A glutamate in a loop marks one edge of this site on 7,8-dihydroneopterin aldolase from Actinomycetes. Beside it lies a helical surface rich in alanine and leucine, bordered by other charged residues.

Target sequence: MSTGRTAGAGSPAGGGGPGAPRRGLDRIALRGVRARGRHGVLAHEREGGQWFVVDVVLELDTAPAAATDDLALTADYGAVARAVVGLVEGEPVALVETLAERVAALCLAQGPVQAVEVTVHKPQAPVDVPFEDVAVTVRRTRG

Starting minibinder, 63 residues: SFIDVFTEGEKRIIRNLARGAVSKGSKREMRFAINVARLFAKDGGVDLTEEEVKEVFEELLSQ

Structure prediction before any mutation:
Amino acid sequence: MSTGRTAGAGSPAGGGGPGAPRRGLDRIALRGVRARGRHGVLAHEREGGQWFVVDVVLELDTAPAAATDDLALTADYGAVARAVVGLVEGEPVALVETLAERVAALCLAQGPVQAVEVTVHKPQAPVDVPFEDVAVTVRRTRG
Amino acid sequence: SFIDVFTEGEKRIIRNLARGAVSKGSKREMRFAINVARLFAKDGGVDLTEEEVKEVFEELLSQ
């Protein structure tokens, strides 16, 4: 009796897992990137500047990089951090929402990154009551 | 010159990214530098090709 099984029934192959897409992406968090910026509409903001803090959560599938221990297959969060500092220190914008949008677009320029969540904190915002923080959070996906 | 499509702040960012990529010989960092430069140019209303961006990098890194 020499009958074998058909190839389709007994021989899963490929990357070692089922064909279904992974539910949810993995996350790499870069938190607390701090720099001075002149963002805002008030003269003292544009002239004197203030501290901004940026949190970035990069969403990607990290398994390929982990399987091969290969930097080329994951996000370069060091380069992201330096570029984020450059944006915060650079040309002022009126709205924190605009800054958050620009940070998100920059993060999505990293090839492995499929989505990003960005929070921009403006703890010295000119708010006329006691408060701890003002923050804007956006999430953007590779379209 | 294509360099003139960028603000001084943008030039500083893309110069630093390109310099890091070149000094390390990193294709990943060079790809990121190119993507960021194209993003900045497009926000300024100009679509630069990768070749045009590389000319910008050569000029920025010669300064």
């Amino acid at each position: 009796m020499s009958t074998g099984r058909t190839a389709g029934a007994g021989s899963p192959a490929g990357g070692g897992g089922p064909g279904a897409p992974r539910r949810g992406l993995d996350r790499i968090a870069l938190r607390g990137v701090r720099a001075r910026g002149r963002h805002g509409v008030l003269a003292h903001e544009r002239e004197g500047g203030q501290w901004f803090v940026v949190d970035v959560v990069l969403e990607l599938d990290t398994a390929p990089a982990a399987a091969t221990d290969d930097l080329a297959l994951t996000a370069d969060y060091g380069a992201v951090a330096r570029a984020v500092v450059g944006l915060v220190e650079g040309e002022p914008v009126a709205l924190v929402e605009t800054l958050a949008e620009r940070v998100a677009a920059l993060c999505l320029a990293q090839g492995p990154v499929q989505a990003v969540e960005v929070t921009v904190h403006k703890p010295q915002a000119p708010v006329d009551v006691p408060f701890e923080d003002v923050a804007v959070t956006v999430r953007r996906t590779r379209g | 010159s294509f360099i003139d499509v960028f603000t001084e702040g943008e030039k500083r960012i893309i110069r630093n990214l390109a310099r890091g990529a070149v000094s390390k010989g990193s294709k990943r960092e060079m790809r990121f530098a190119i993507n960021v430069a194209r993003l900045f140019a497009k926000d300024g209303g100009v679509d630069l090709t990768e070749e045009e961006v590389k000319e910008v990098f050569e000029e920025l890194l010669s300064q």

Every structure and binding outcome described here comes from computation rather than experiment.

At the start, binder T7 and the backbone of G9 hydrogen-bond to that glutamate, target E91. Binder I13, F32, L39 and F40 cover the nonpolar surface, while R28 and N35 hydrogen-bond to the target's backbone. Binder K24 and E29 sit near like charges, target R82 and D76 respectively. All mutations are in the binder, and each mutant is compared with the current lead, the best design so far.

## Mutant 1: E8P

On evaluation, E8P is predicted to bind more strongly than the starting design. Glutamate and proline both only graze target E91, though binder L17 now rests against target A83. Position 8 begins helix 1, where proline's rigid ring may help set the backbone. This mutant becomes the current lead.

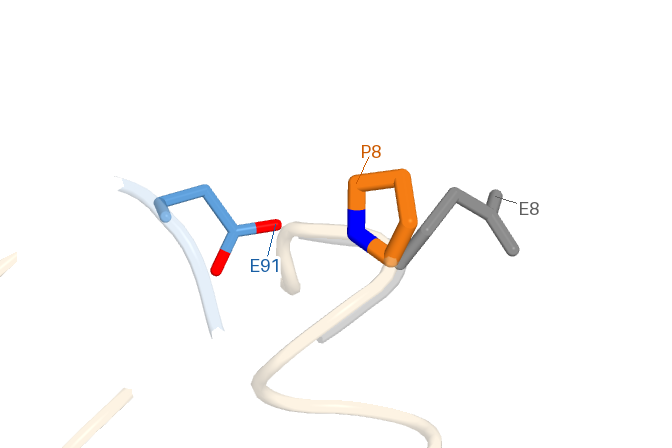
E8P beside target E91, with the old side chain gray, the new one orange and target residues blue. These views use one predicted model apiece and draw its polar contacts as dashes; a bond that most other predictions lack is treated as absent in the text.

## Mutant 2: I3V

For I3V, predicted affinity stays about level. Neither side chain makes a lasting contact with the target from this loop, so trimming one carbon seems to matter little. The current lead keeps I3.

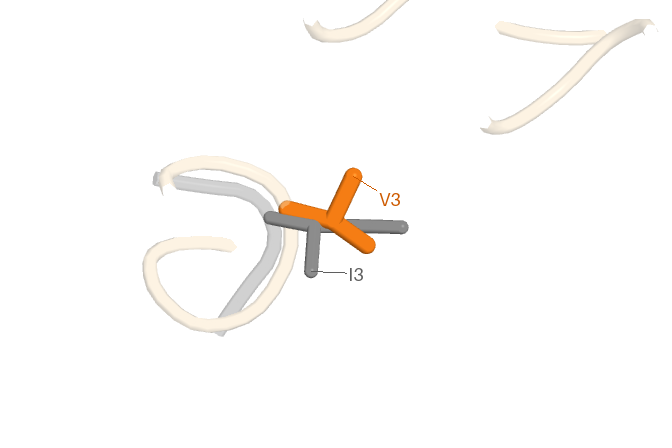
I3V, with no target residue near enough to draw.

## Mutant 3: G20E

Taken alone, G20E is expected to bind far less tightly than the current lead. The glycine, in helix 1, has no stable target contact, and the mutant cannot be placed reliably. One possibility is that the new carboxylate crowds a region already holding binder E29 and target D76. The mutant is set aside.

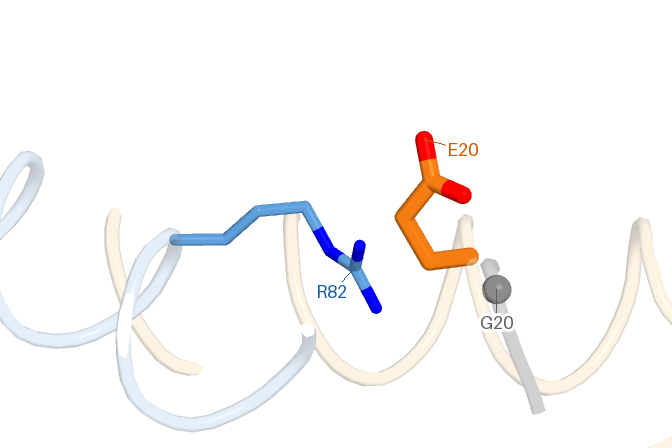
G20E near target R82.

## Mutant 4: E10K and I13V

With E10K and I13V, modelled engagement with the target fades sharply. Position 10 in helix 1 only brushes target E91 with either charge. Binder I13 lies across target A83, G86 and L87, whereas the shorter valine reaches only G86, and the hydrogen bond from binder G9 to E91 disappears. Lost nonpolar coverage is a plausible cause, but neither mutation is tested separately, and neither is kept.

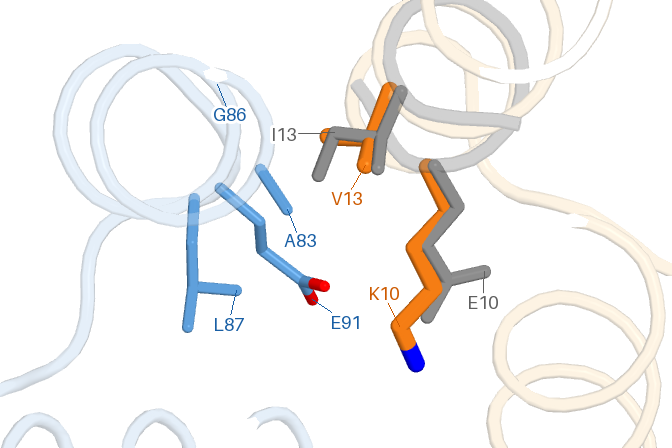
I13V and E10K with target A83, G86, L87 and E91.

## Mutant 5: P8A and L17M

With P8A and L17M, predicted binding comes out far weaker. Helix 1 loses its opening proline, and the leucine against target A83 becomes a longer, more flexible methionine. No dependable arrangement of the complex emerges to show which change matters, and both are dropped.

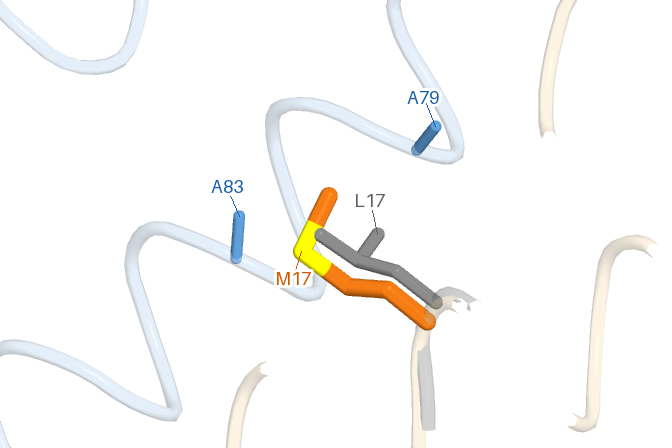
L17M near target A79 and A83.

## Mutant 6: G9S, G20E, E29I and D43E

The mutant combining G9S, G20E, E29I and D43E is predicted to bind more strongly. Binder S9 keeps the backbone hydrogen bond to target E91, adds another to it and fits against target G90. Binder E20, although near target D76, forms a salt bridge with target R82. That bridge previously belongs to binder E29, whose replacement by isoleucine removes a negative charge beside D76. Binder E43 in helix 2 and the unchanged E10 both gain salt bridges to target R102, while binder L17 slips off target A83.

The contrast with G20E alone suggests that this region accommodates a glutamate at 20 or 29 more readily than at both. No single mutation can claim the gain, and all four enter the current lead.

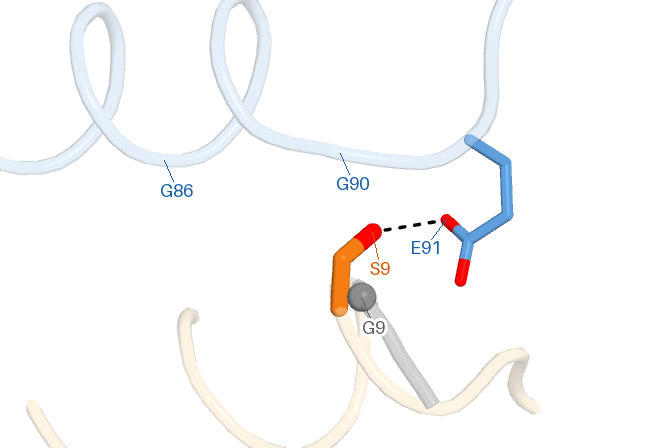
G9S with target G86, G90 and E91.

## Mutant 7: D47E

When evaluated, D47E is predicted to bind about as strongly as the current lead. It preserves the charge at a loop position where neither residue holds on to the target. D47 stays.

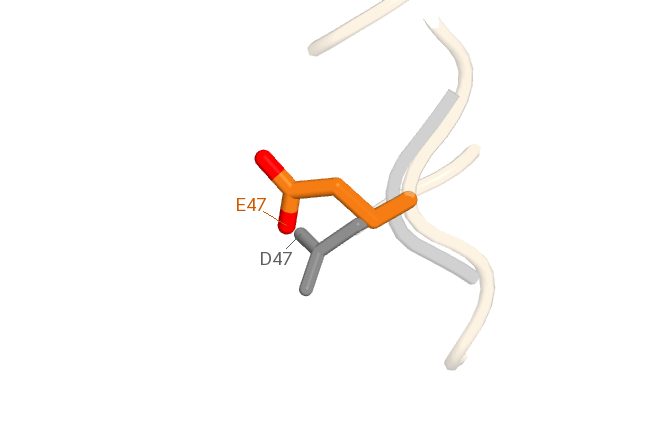
D47E, with no target residue within drawing range.

## Mutant 8: S9G, E20Q, L39E and E43D

For S9G, E20Q, L39E and E43D together, predicted affinity falls steeply, and the binder has no reliable placement. The mutations remove the hydroxyl near target E91, neutralize the partner of target R82 and shorten a partner of target R102. They also put a carboxylate where leucine covers target A105, a methyl side chain that cannot compensate a charge. Any of these may contribute, and none is kept.

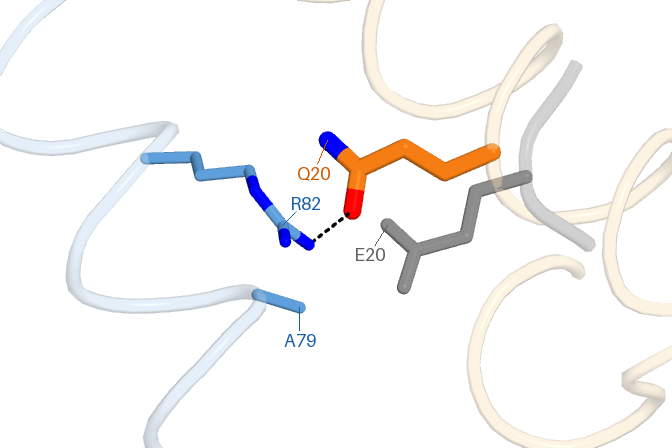
E20Q near target A79 and R82.

## Mutant 9: L17E and V36Q

Taken together, L17E and V36Q are expected to loosen binding greatly. In the current lead, L17 skims target A79, and V36 in helix 2 sits against target L106. The mutant's position is uncertain, but burying polar groups on these nonpolar residues would probably cost hydration with little in return. The current lead stands.

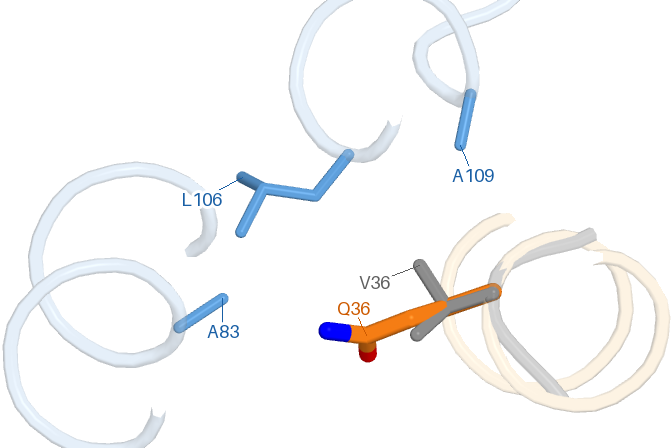
V36Q with target A83, L106 and A109.

## Mutant 10: P8L and R28Q

With P8L and R28Q, modelled engagement remains roughly steady. Position 8 still only grazes target E91. In helix 2, R28 hydrogen-bonds to the backbone of target L71, T74 and A75 and forms a salt bridge with D76. Glutamine keeps only the T74 bond and leans on target A72. Arginine's larger network thus appears dispensable, although the two mutations could offset each other. The current lead is unchanged.

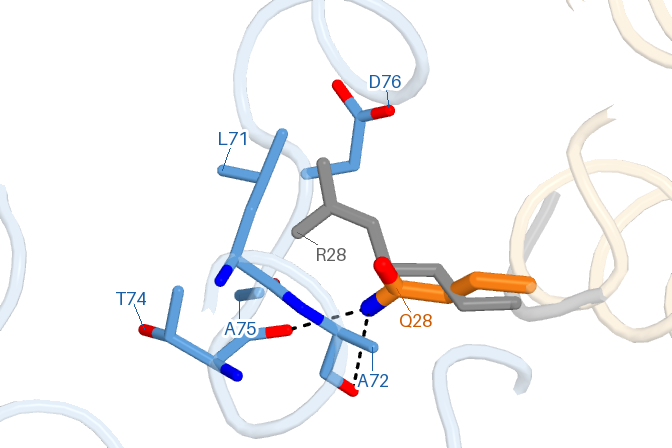
R28Q with target L71, A72, T74, A75 and D76.

## Mutant 11: E20L

With E20L, computed binding comes out weaker. Leucine lies against target A79 and R82 but cannot form the salt bridge. Binder I29 gains contact with target D76, and binder K24 is no longer close to R82, yet these apparent benefits do not compensate. A bulky nonpolar group may suit this charged edge poorly, and E20 is retained.

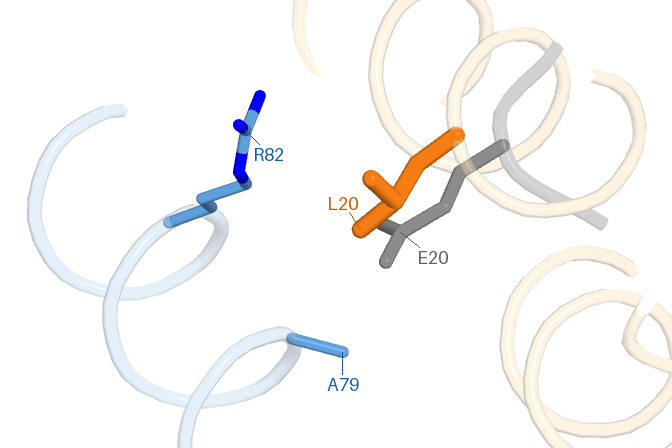
E20L beside target A79 and R82.

## Mutant 12: F40Y

The F40Y mutant is predicted to bind far less strongly. Phenylalanine in helix 2 rests on target L87, whereas tyrosine only brushes L87 and L106. Binder I13 also loses target A83, and binder E10 and E43 lose their salt bridges to target R102. The added hydroxyl apparently fits badly among the leucines and disturbs the neighboring interface. F40 stays.

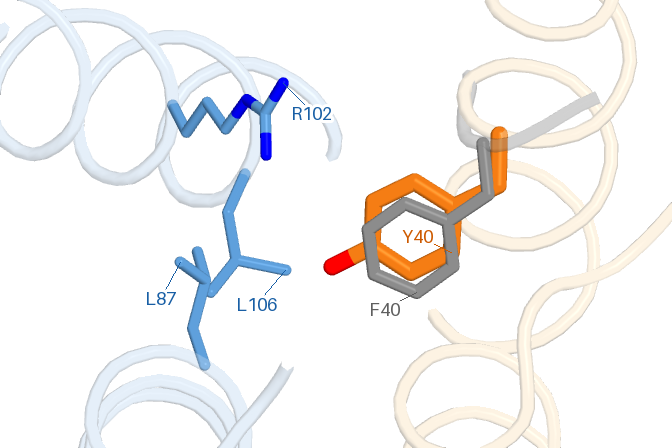
F40Y with target L87, R102 and L106.

## Mutant 13: N35F

On evaluation, N35F is predicted to bind far more weakly. The asparagine in helix 2 both touches target A109 and hydrogen-bonds to its backbone. Phenylalanine cannot make that bond and needs more room, either of which could explain why no convincing complex is found. The mutation is dropped.

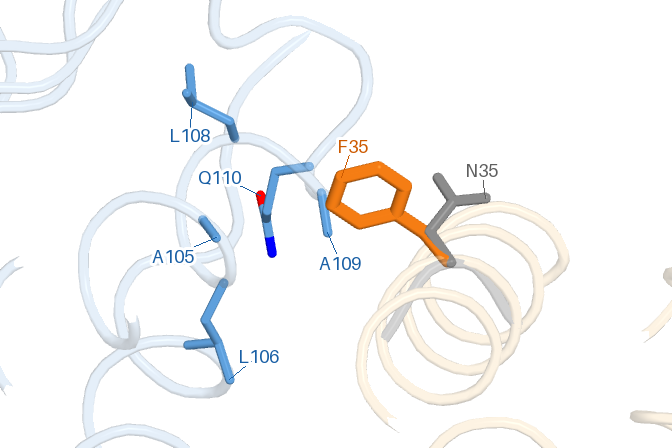
N35F laid onto the earlier design's pose, with target A105, L106, L108, A109 and Q110.

## Mutant 14: R28Q and R38K

For R28Q with R38K, predicted affinity rises. Binder Q28 hydrogen-bonds to the backbone of target L71 and T74 and rests on A72, giving up arginine's links to A75 and D76. Position 38 in helix 2 has no lasting target contact before or after. Since R28Q brings no gain alongside P8L, it cannot be credited alone, and the contacts do not clearly explain the improvement. Both mutations join the current lead.

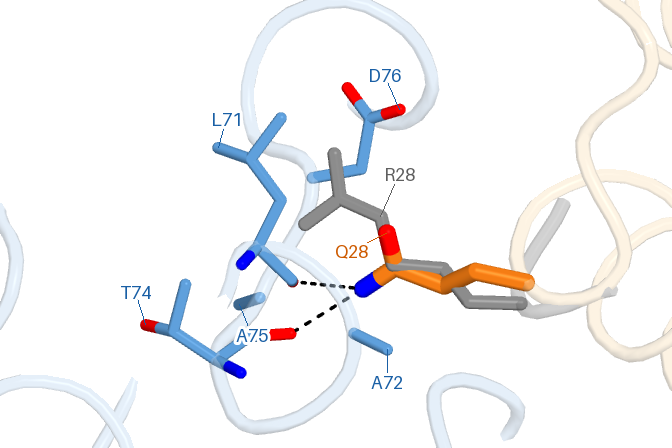
R28Q beside target L71, A72, T74, A75 and D76.

## Mutant 15: L17A, Q28L, F32Y and N35K

As a set, L17A, Q28L, F32Y and N35K are expected to bind far less tightly, with no trustworthy bound structure. Binder F32 spans target A79, V80, L106, A109 and Q110, a largely nonpolar patch that may resist a hydroxyl. The mutant also shrinks L17 and loses the amides at 28 and 35 that bond to the target's backbone. These effects cannot be separated, and the set is discarded.

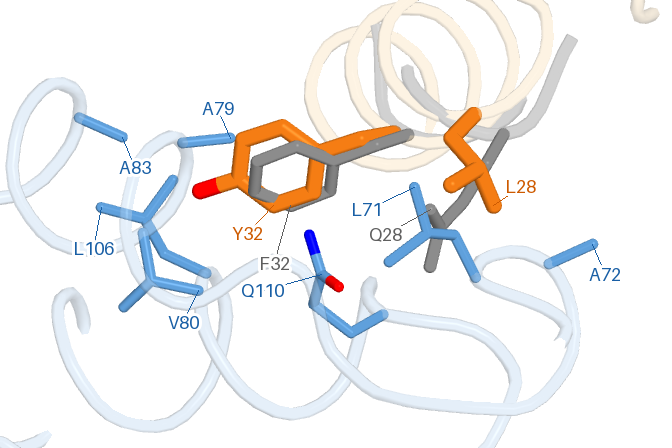
F32Y and Q28L with target L71, A72, A79, V80, A83, L106 and Q110.

## Mutant 16: I13Q and F40L

With I13Q and F40L, modelled engagement drops greatly, leaving the binder's placement unresolved. Both original residues meet target L87. Glutamine brings polarity to that surface and leucine offers less area than an aromatic ring, so either could undermine the fit. Neither is kept.

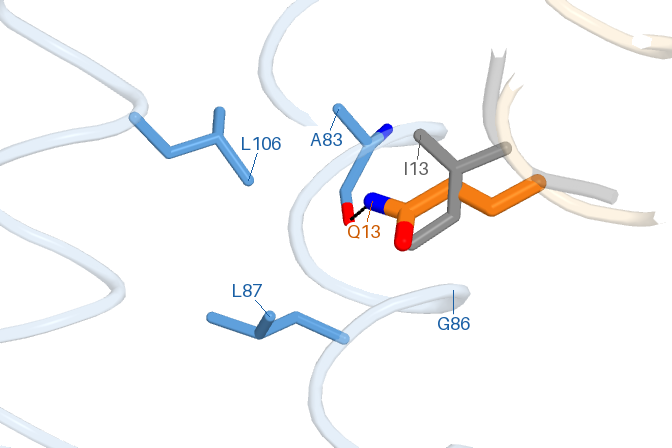
I13Q with target A83, G86, L87 and L106.

## Mutant 17: L17Q and L39R

With L17Q and L39R, predicted binding comes out much weaker, and no reliable complex results. The leucines near target A79 and A105 give way to polar and charged groups, probably poor partners for alanine. Both charges tried at 39 accompany large losses, though always with other mutations. The current lead keeps its leucines.

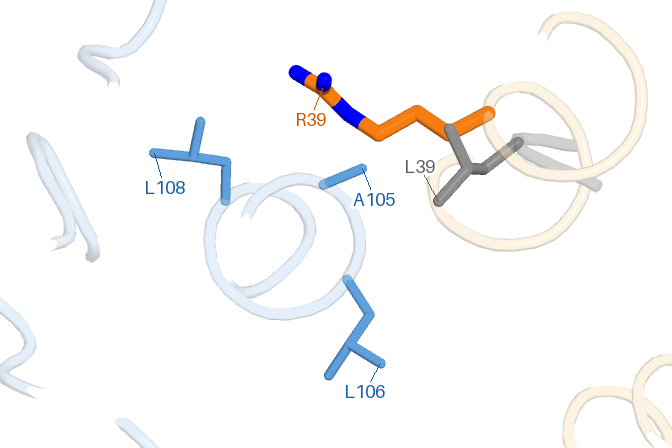
L39R near target A105, L106 and L108.

## Mutant 18: S9G and E20S

The mutant with S9G and E20S is predicted to bind about as strongly as the current lead. Glycine retains only the backbone hydrogen bond to target E91, and serine at 20 has no persistent contact. Losing the attraction to target R82 may be balanced by relief from repulsion by target D76. Neither the S9 hydroxyl nor the salt bridge seems essential here, but the current lead stays as it is.

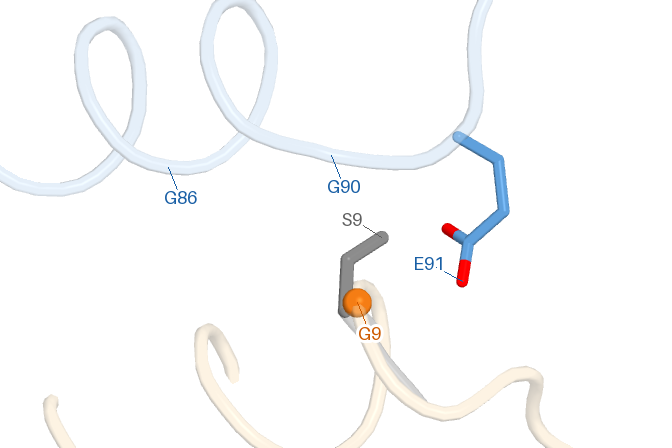
S9G with target G86, G90 and E91.

## Mutant 19: V53A and F57V

When evaluated, the mutant with V53A and F57V is predicted to bind more strongly. Both mutations shrink side chains in helix 3 that have no stable target contact before or after. Elsewhere, binder I29 settles against target D76, and binder Q28 loses its hydrogen bond to target L71. Repacking within the binder might shift helix 2, but the contacts leave the gain unexplained. Both mutations are kept.

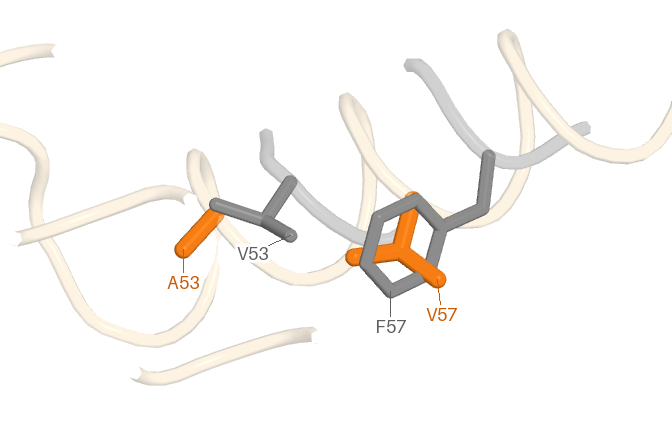
V53A and F57V, with no target residue close enough to appear.

## What the predictions favor

The best design carries E8P, G9S, G20E, R28Q, E29I, R38K, D43E, V53A and F57V. It is predicted to bind far better than the starting design, with a confidently modelled interface.

Final sequence: SFIDVFTPSEKRIIRNLAREAVSKGSKQIMRFAINVAKLFAKEGGVDLTEEEAKEVVEELLSQ

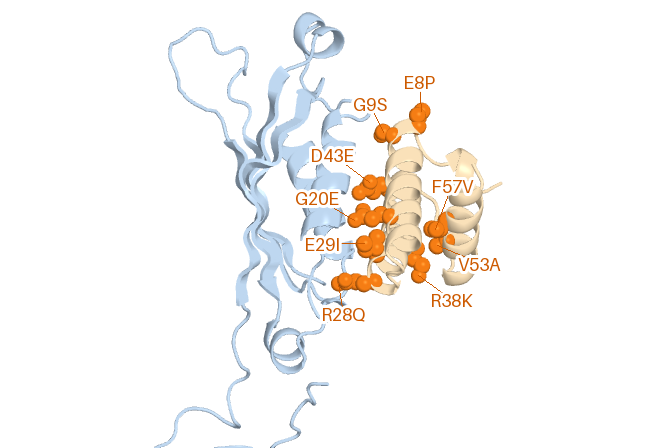
The whole final complex, with the target pale blue, the binder pale orange and side chains that differ from the start as orange spheres.

The predictions favor a closely fitted nonpolar center: binder I13 and F40 on target L87, F32 and V36 on target L106, and L39 on target A105. Every mutant that adds polarity or reduces size here fares much worse, although only F40Y isolates the effect. Leucine at binder 17 also seems worth keeping, on evidence from combined mutations.

Around that center, the favored design offers hydrogen bonds from T7 and position 9 to target E91, and from the amides Q28 and N35 to the backbone of target T74 and A109. Position 28 accommodates arginine or glutamine, while phenylalanine at 35 is best avoided.

At the charged rim, binder E10 and E43 pair with target R102, and E20 with target R82. The predictions tolerate serine at 20 alongside S9G, but disfavor leucine there and, apparently, glutamates at both 20 and 29. Beyond the main contacts, they favor proline at the start of helix 1 and the smaller pair A53 and V57 in helix 3.